# Replacements in a minibinder against a DUF732 domain-containing protein

A tryptophan lies among the helices that form the binding site on the DUF732 domain-containing protein of Mycobacterium colombiense, the target of this 63-residue minibinder. All structures and changes in binding described here come from computation, and none has been confirmed by measurement.

Target sequence: MAHADTGAFLGELRAAGFHQSDSDLIAIGEGICGHLRDGYSVVALQQAWEQELIPKGYTHQQAVWLANSSNSLLCPGTGKFD

Starting binder: SDPMLIVFIGKKLIERARKGGLSKETARAIKKLIDHLEKNYPDNPEVKKEVKEIKEALKELEQ

Predicted structure:
């Protein structure tokens, strides 16, 4: 079916400024994929979490990249997204 | 590295499950995050506290 590209996922998040280890980033992305499998749209998820991530020191772009990269690269075709 | 983003995601999965019910996929996602946190942060007291809370919430939801 769809193929995860974990290397590309990690590369995109590092370019977006995430400093967590590879294993932590994968755990983060897998959790986001769980939300997407439960029917959250990528846009709605990123918007909802952006408000909570900004106070934690993340940027708007990081919240966008986290949701988009998880959806497109870690769990492509596994949920109801676009 | 900062495990608290992982804790945040786990708490959000719990929050969703409390509102909409616990799916098998969500339970699996939460268990994976717990396992990851326990393996990678076994001596972090803040993580241990949060993992205990997430485990308790998951147990309640699975009943």
């Amino acid at each position: 079916m769809a193929h995860a590209d974990t290397g590309a996922f990690l590369g995109e998040l590092r370019a977006a400024g995430f400093h967590q280890s590879d294993s932590d980033l994968i755990a983060i992305g897998e959790g986001i994929c769980g939300h997407l499998r439960d029917g959250y749209s990528v846009v709605a998820l990123q918007q909802a979490w952006e408000q909570e991530l900004i106070p934690k020191g993340y940027t708007h772009q990081q919240a966008v990249w986290l949701a988009n990269s998880s959806n497109s690269l870690l769990c492509p075709g596994t949920g109801k997204f676009d | 590295s900062d495990p608290m983003l992982i804790v945040f995601i786990g708490k959000k999965l719990i929050e969703r499950a409390r509102k909409g019910g616990l799916s098998k996929e969500t339970a699996r996602a939460i268990k994976k995050l717990i396992d990851h946190l326990e393996k990678n942060y076994p001596d972090n007291p803040e993580v241990k506290k949060e993992v205990k809370e997430i485990k308790e919430a998951l147990k309640e939801l699975e009943q």

In the starting design, binder helix 1 lays L5, I6, F8 and I9 across a patch around target I28 and W49, while binder L13 and R16 reach target H35, D38 and Y40. Helix 2 meets target D24, A27 and D38. Each mutant is built from and compared with the reference, the best design up to that point.

## T26->A

With T26->A, the predicted grip on the target is tighter than before. This helix 2 position gives up its hydrogen bond to target D38, which alanine only grazes. Binder E25 now meets target R37 and binder L33 meets target G31, so the smaller side chain may let the helix settle closer. The replacement is carried forward.

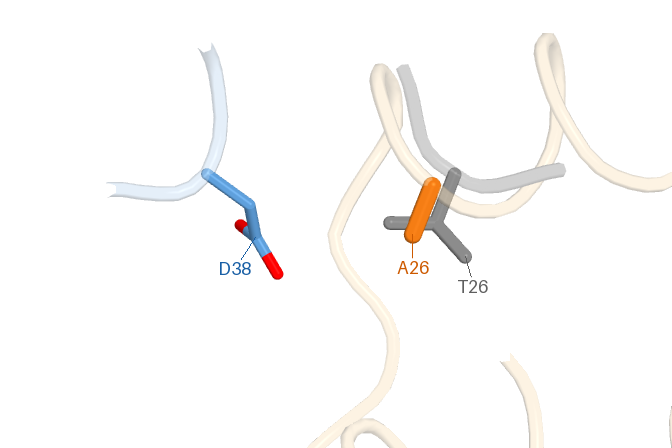
T26->A beside target D38, with the old side chain in gray, the new one in orange and the target in blue. Dashes in these pictures mark polar contacts in a single prediction; the discussion ignores those that don't recur across predictions.

## A29->K

For the A29->K mutant, predicted affinity declines sharply. On helix 2, alanine only brushes target G34, whereas lysine lies against target E30 and brings its positive charge near target R37. Repulsion is a likely cause, and binder R16 also loses its salt bridge to target D38. The reference is unchanged.

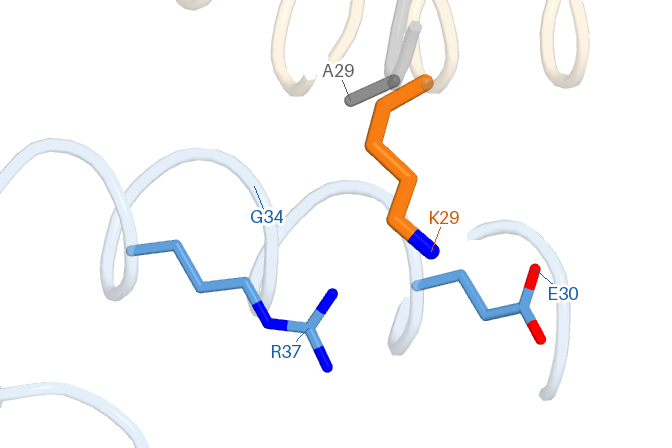
A29->K with target E30, G34 and R37.

## L5->H

L5->H yields a binder expected to grip far less firmly than the reference. The helix 1 leucine rests on target I28 and Y58. The mutant cannot be placed reliably, so its contacts are unknown, but a polar ring plausibly suits this hydrophobic patch poorly. Leucine stays.

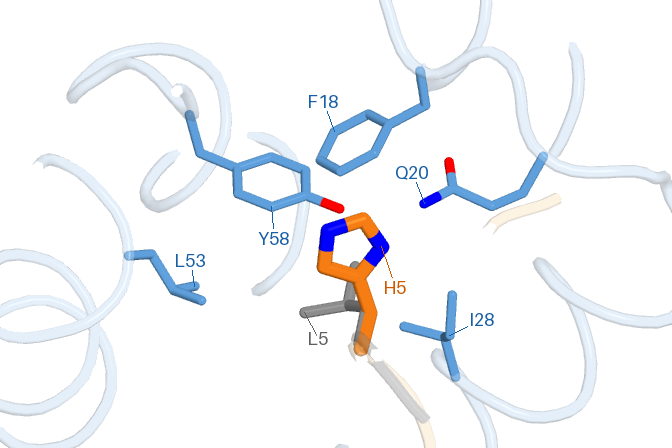
L5->H superimposed on the reference pose, near target I28, L53 and Y58.

## S23->L

The S23->L mutant behaves as a weaker binder in the prediction. This binder loop serine hydrogen-bonds to target D38, and leucine can only lean against it. Covering a carboxylate without offering a polar partner probably carries a cost, and the replacement is dropped.

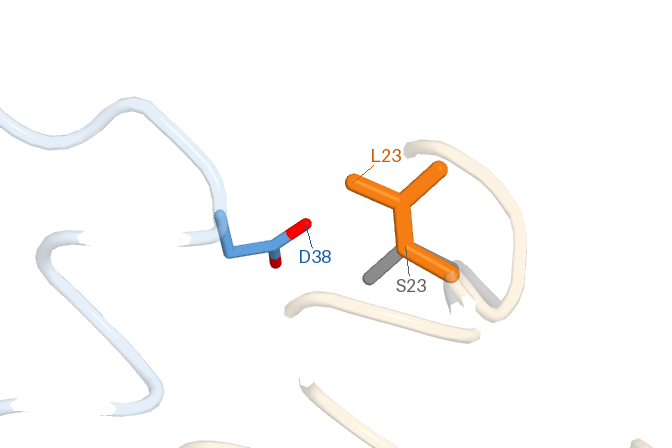
S23->L beside target D38.

## F8->D and R16->Y

For F8->D with R16->Y, the predicted outcome is a large loss of affinity. On helix 1, position 8 trades packing against target W49, E52 and L53 for a salt bridge to target K56 and a like charge near E52. Tyrosine at 16 touches target H35 and Y40 but lacks arginine's bonds to target D38. Either replacement could be responsible, and neither is kept.

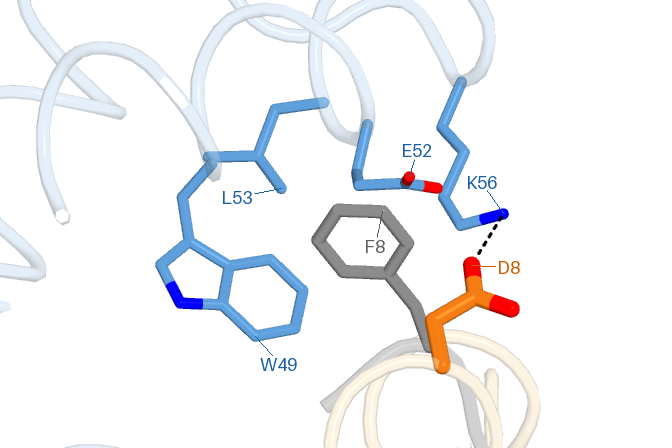
F8->D with target W49, E52, L53 and K56.

## I6->F and L13->Y

With I6->F and L13->Y, the modelled grip is far looser than before. In the reference, these helix 1 residues meet the target at D24 and I28 (position 6) and H35 (position 13). No dependable arrangement emerges for the mutant, so contacts cannot explain the loss or assign it to either ring. Both are discarded.

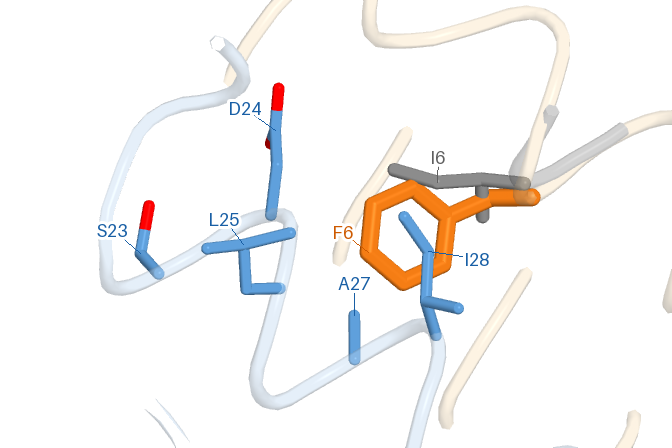
I6->F superimposed on the reference pose, near target D24, A27 and I28.

## F8->Y

For the F8->Y mutant, computed affinity falls steeply. Tyrosine gains a hydrogen bond to target E52 but loses phenylalanine's packing against target W49 and L53. The hydroxyl may draw the ring away from hydrophobic surface that is worth more than the new bond. Phenylalanine stays.

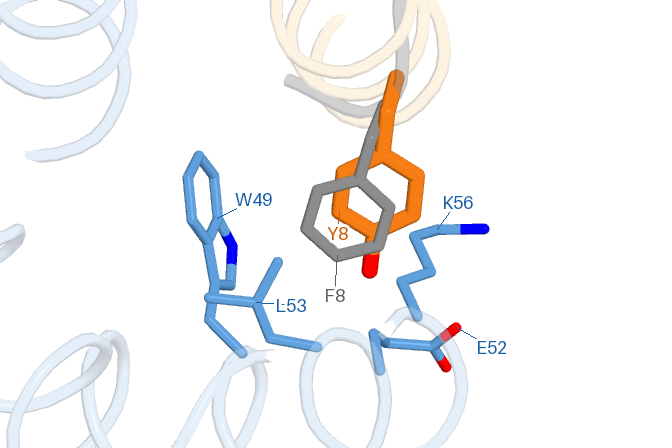
F8->Y with target W49, E52, L53 and K56.

## L13->F

L13->F yields a binder predicted to grip more firmly than the reference. The ring keeps the contact with target H35 and extends over target G34, where the absence of a side chain probably leaves room for a flat group. Nearby contacts also shift: binder D2 gains a salt bridge to target K56 and binder L5 reaches target W49, while binder K12 loses its salt bridge to target E52. This mutant becomes the reference.

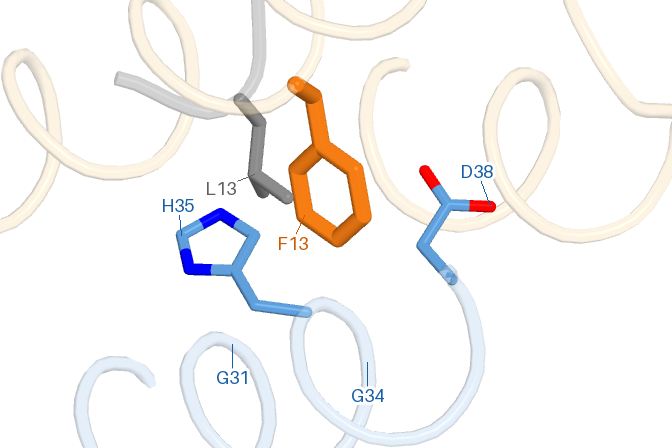
L13->F with target G31, G34, H35 and D38.

## I9->P

The I9->P mutant behaves as an improved binder in the computation. Proline retains the contact with target W49 and the hydrogen bond from its own backbone to target H35, but sheds isoleucine's packing against target I28, G31 and H35. Binder H36 gains packing on target D24. Proline usually strains a helix, and these contacts do not clearly explain the gain. The replacement is carried forward.

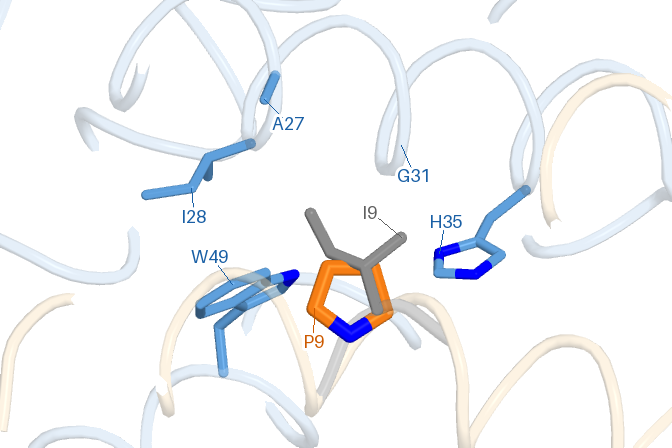
I9->P with target I28, G31, H35 and W49.

## F13->L and R18->E

For F13->L with R18->E, the prediction is a large loss of affinity. Leucine still meets target H35 but no longer covers target G34, and binder K12 leaves target Y40. Position 18, on helix 1, has no lasting target contact in either form. Removal of the ring fits the earlier result at 13, although the charge reversal may also contribute. Neither is kept.

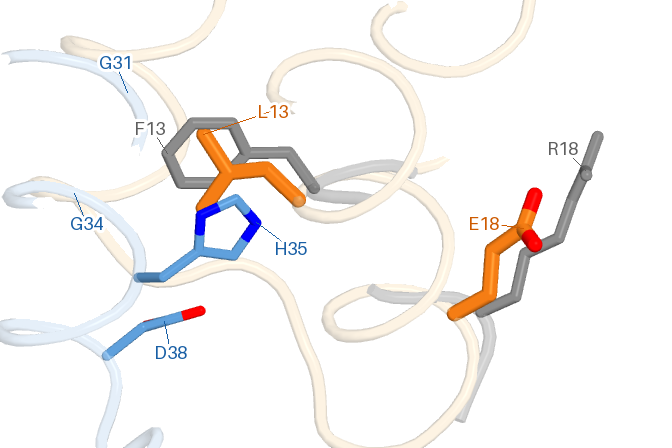
F13->L and R18->E, with target G31, G34, H35 and D38.

## L33->I

With L33->I, the expected grip is much looser than before. This helix 2 side chain moves from target A27 to G31, and binder K12 loses touch with target H35. Isoleucine branches closer to the backbone, which may change how the helix sits on the target. Leucine stays.

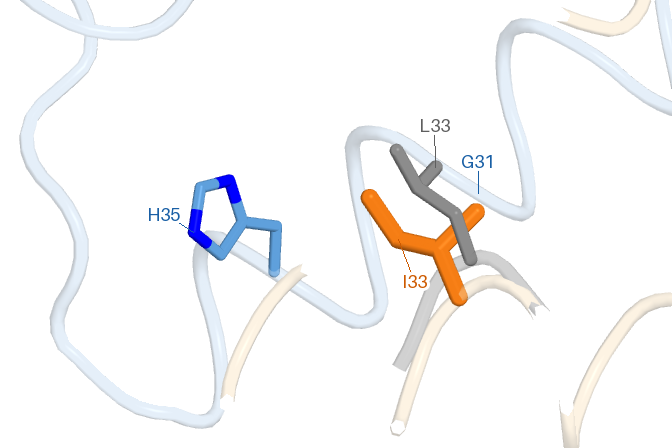
L33->I near target G31 and H35, with the earlier binder superimposed on the mutant's pose.

## R16->S

For the R16->S mutant, predicted affinity holds about steady. Serine gives up arginine's packing on target D38 and the hydrogen bond to that residue's backbone, but stays against target Y40 and hydrogen-bonds to it. One polar contact may compensate for the other. With no clear gain, the reference keeps arginine.

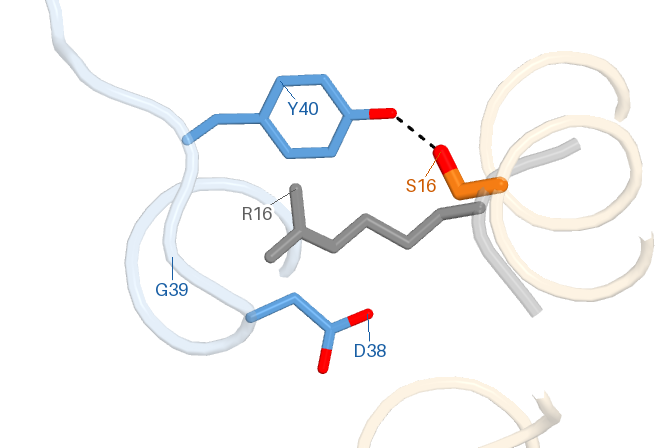
R16->S with target D38, G39 and Y40.

## F13->I and R16->Q

F13->I with R16->Q yields a binder modelled to grip far less firmly than the reference. Isoleucine contacts target H35 but not G34, and glutamine touches target Y40 without the hydrogen bond that either arginine or serine makes. Both losses may matter, and their effects cannot be separated. The reference stands.

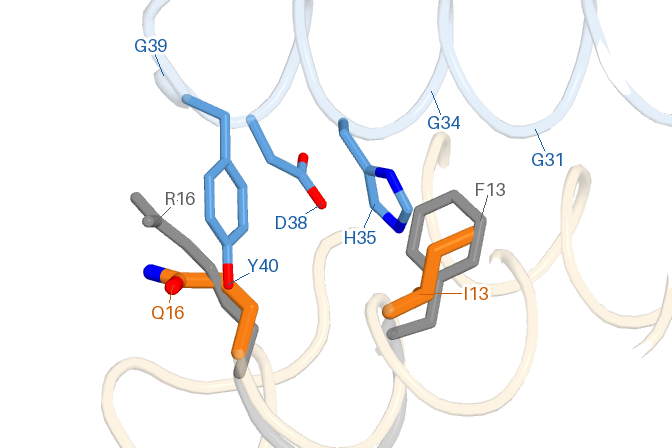
F13->I and R16->Q with target G34, H35, D38 and Y40.

## G10->A and A29->D

The mutant carrying G10->A and A29->D is predicted to be an improved binder. Aspartate forms a salt bridge with target R37 from a position that had no stable contact, consistent with the poor result for lysine there. Position 10 makes no persistent target contact before or after, though alanine may stabilize helix 1. Neither replacement is tested alone, and both are carried forward.

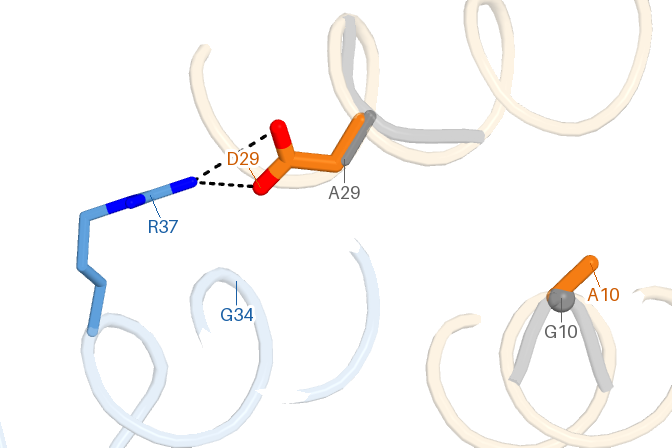
A29->D and G10->A, with target G34 and R37.

## P9->Y

For P9->Y, the computed outcome is a large loss of affinity. Tyrosine keeps the contacts with target W49 and H35 and reaches target I28, I32, L45 and L66. However, binder L5, I6 and K12 lose target K56, A27 and H35, respectively. The bulky ring may wedge in at the expense of its neighbours. Proline stays.

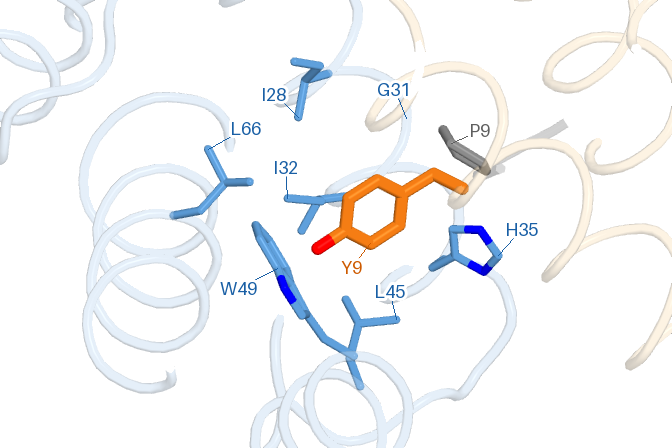
P9->Y with target I28, I32, L45, W49 and L66.

## L33->Y

With L33->Y, the predicted grip is far looser than before. Tyrosine keeps the contact with target A27, adds target G31 and hydrogen-bonds to the backbone of both. Meanwhile binder L5 leaves target I28 and binder I6 leaves target A27, suggesting that the larger residue displaces helix 1. The replacement is dropped.

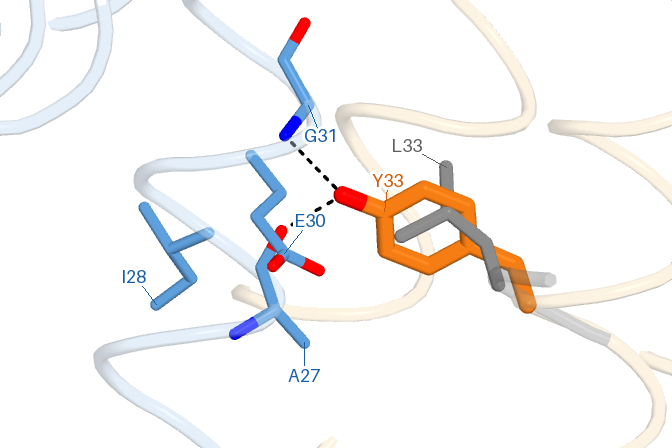
L33->Y with target A27, I28, E30 and G31.

## F13->Y

For the F13->Y mutant, predicted affinity declines. The ring still covers target G34 and H35, and now also hydrogen-bonds to the G34 backbone and touches target D38. Binder R16 loses contact with target G39. The cost of fitting in the hydroxyl and stripping its water may outweigh the added bond. Phenylalanine stays.

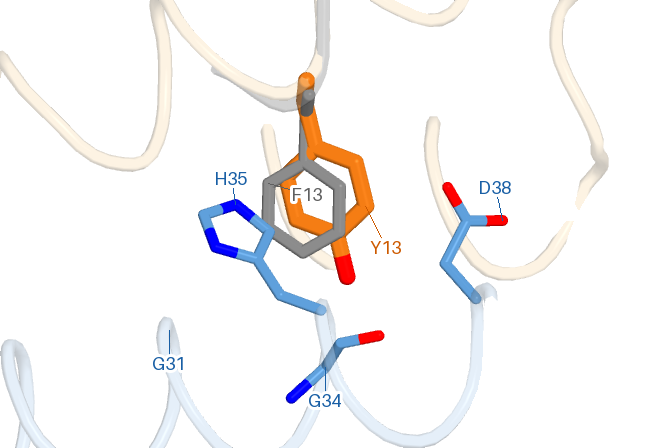
F13->Y with target G31, G34, H35 and D38.

## The design carrying I9->P, G10->A, L13->F, T26->A and A29->D

The best design overall combines these replacements and is predicted to bind far better than the starting one.

Final binder: SDPMLIVFPAKKFIERARKGGLSKEAARDIKKLIDHLEKNYPDNPEVKKEVKEIKEALKELEQ

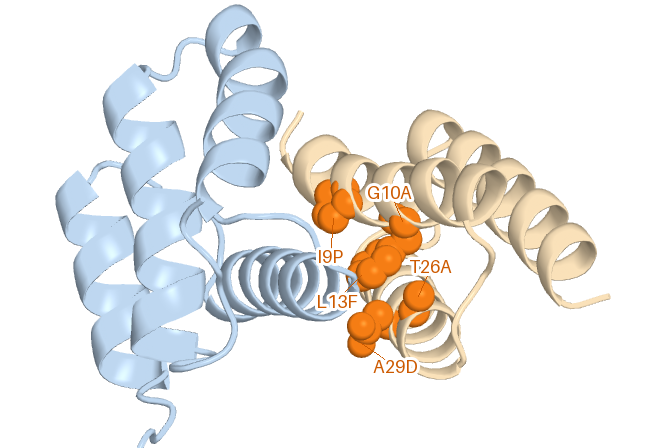
The final complex, with the target in pale blue, the binder in pale orange and the side chains that differ from the start as orange spheres.

The predictions favor a hydrophobic face on binder helix 1, with L5, I6 and F8 covering the patch around target I28 and W49. At binder position 9 they prefer compact proline to isoleucine or tyrosine, and at 13 a phenylalanine lying over target G34 and H35. On helix 2, they favor a small residue at 26 and leucine at 33, against target A27.

Around this core, the favored contacts are polar. Binder position 16 accepts arginine or serine, which hydrogen-bond to target D38 and Y40, respectively, and serine is preferred to leucine at binder 23. Aspartate at 29 complements target R37, although its benefit is seen only together with alanine at 10. Binder H36 and Y41 hydrogen-bond to target D24 but are not varied.

The predictions disfavor polar groups at binder 5 and 8, a positive charge beside target R37, isoleucine at 33, and tyrosine at 9, 13 or 33. On this target, an added hydrogen bond or a larger side chain often comes with weaker predicted binding when it disturbs the packing already in place.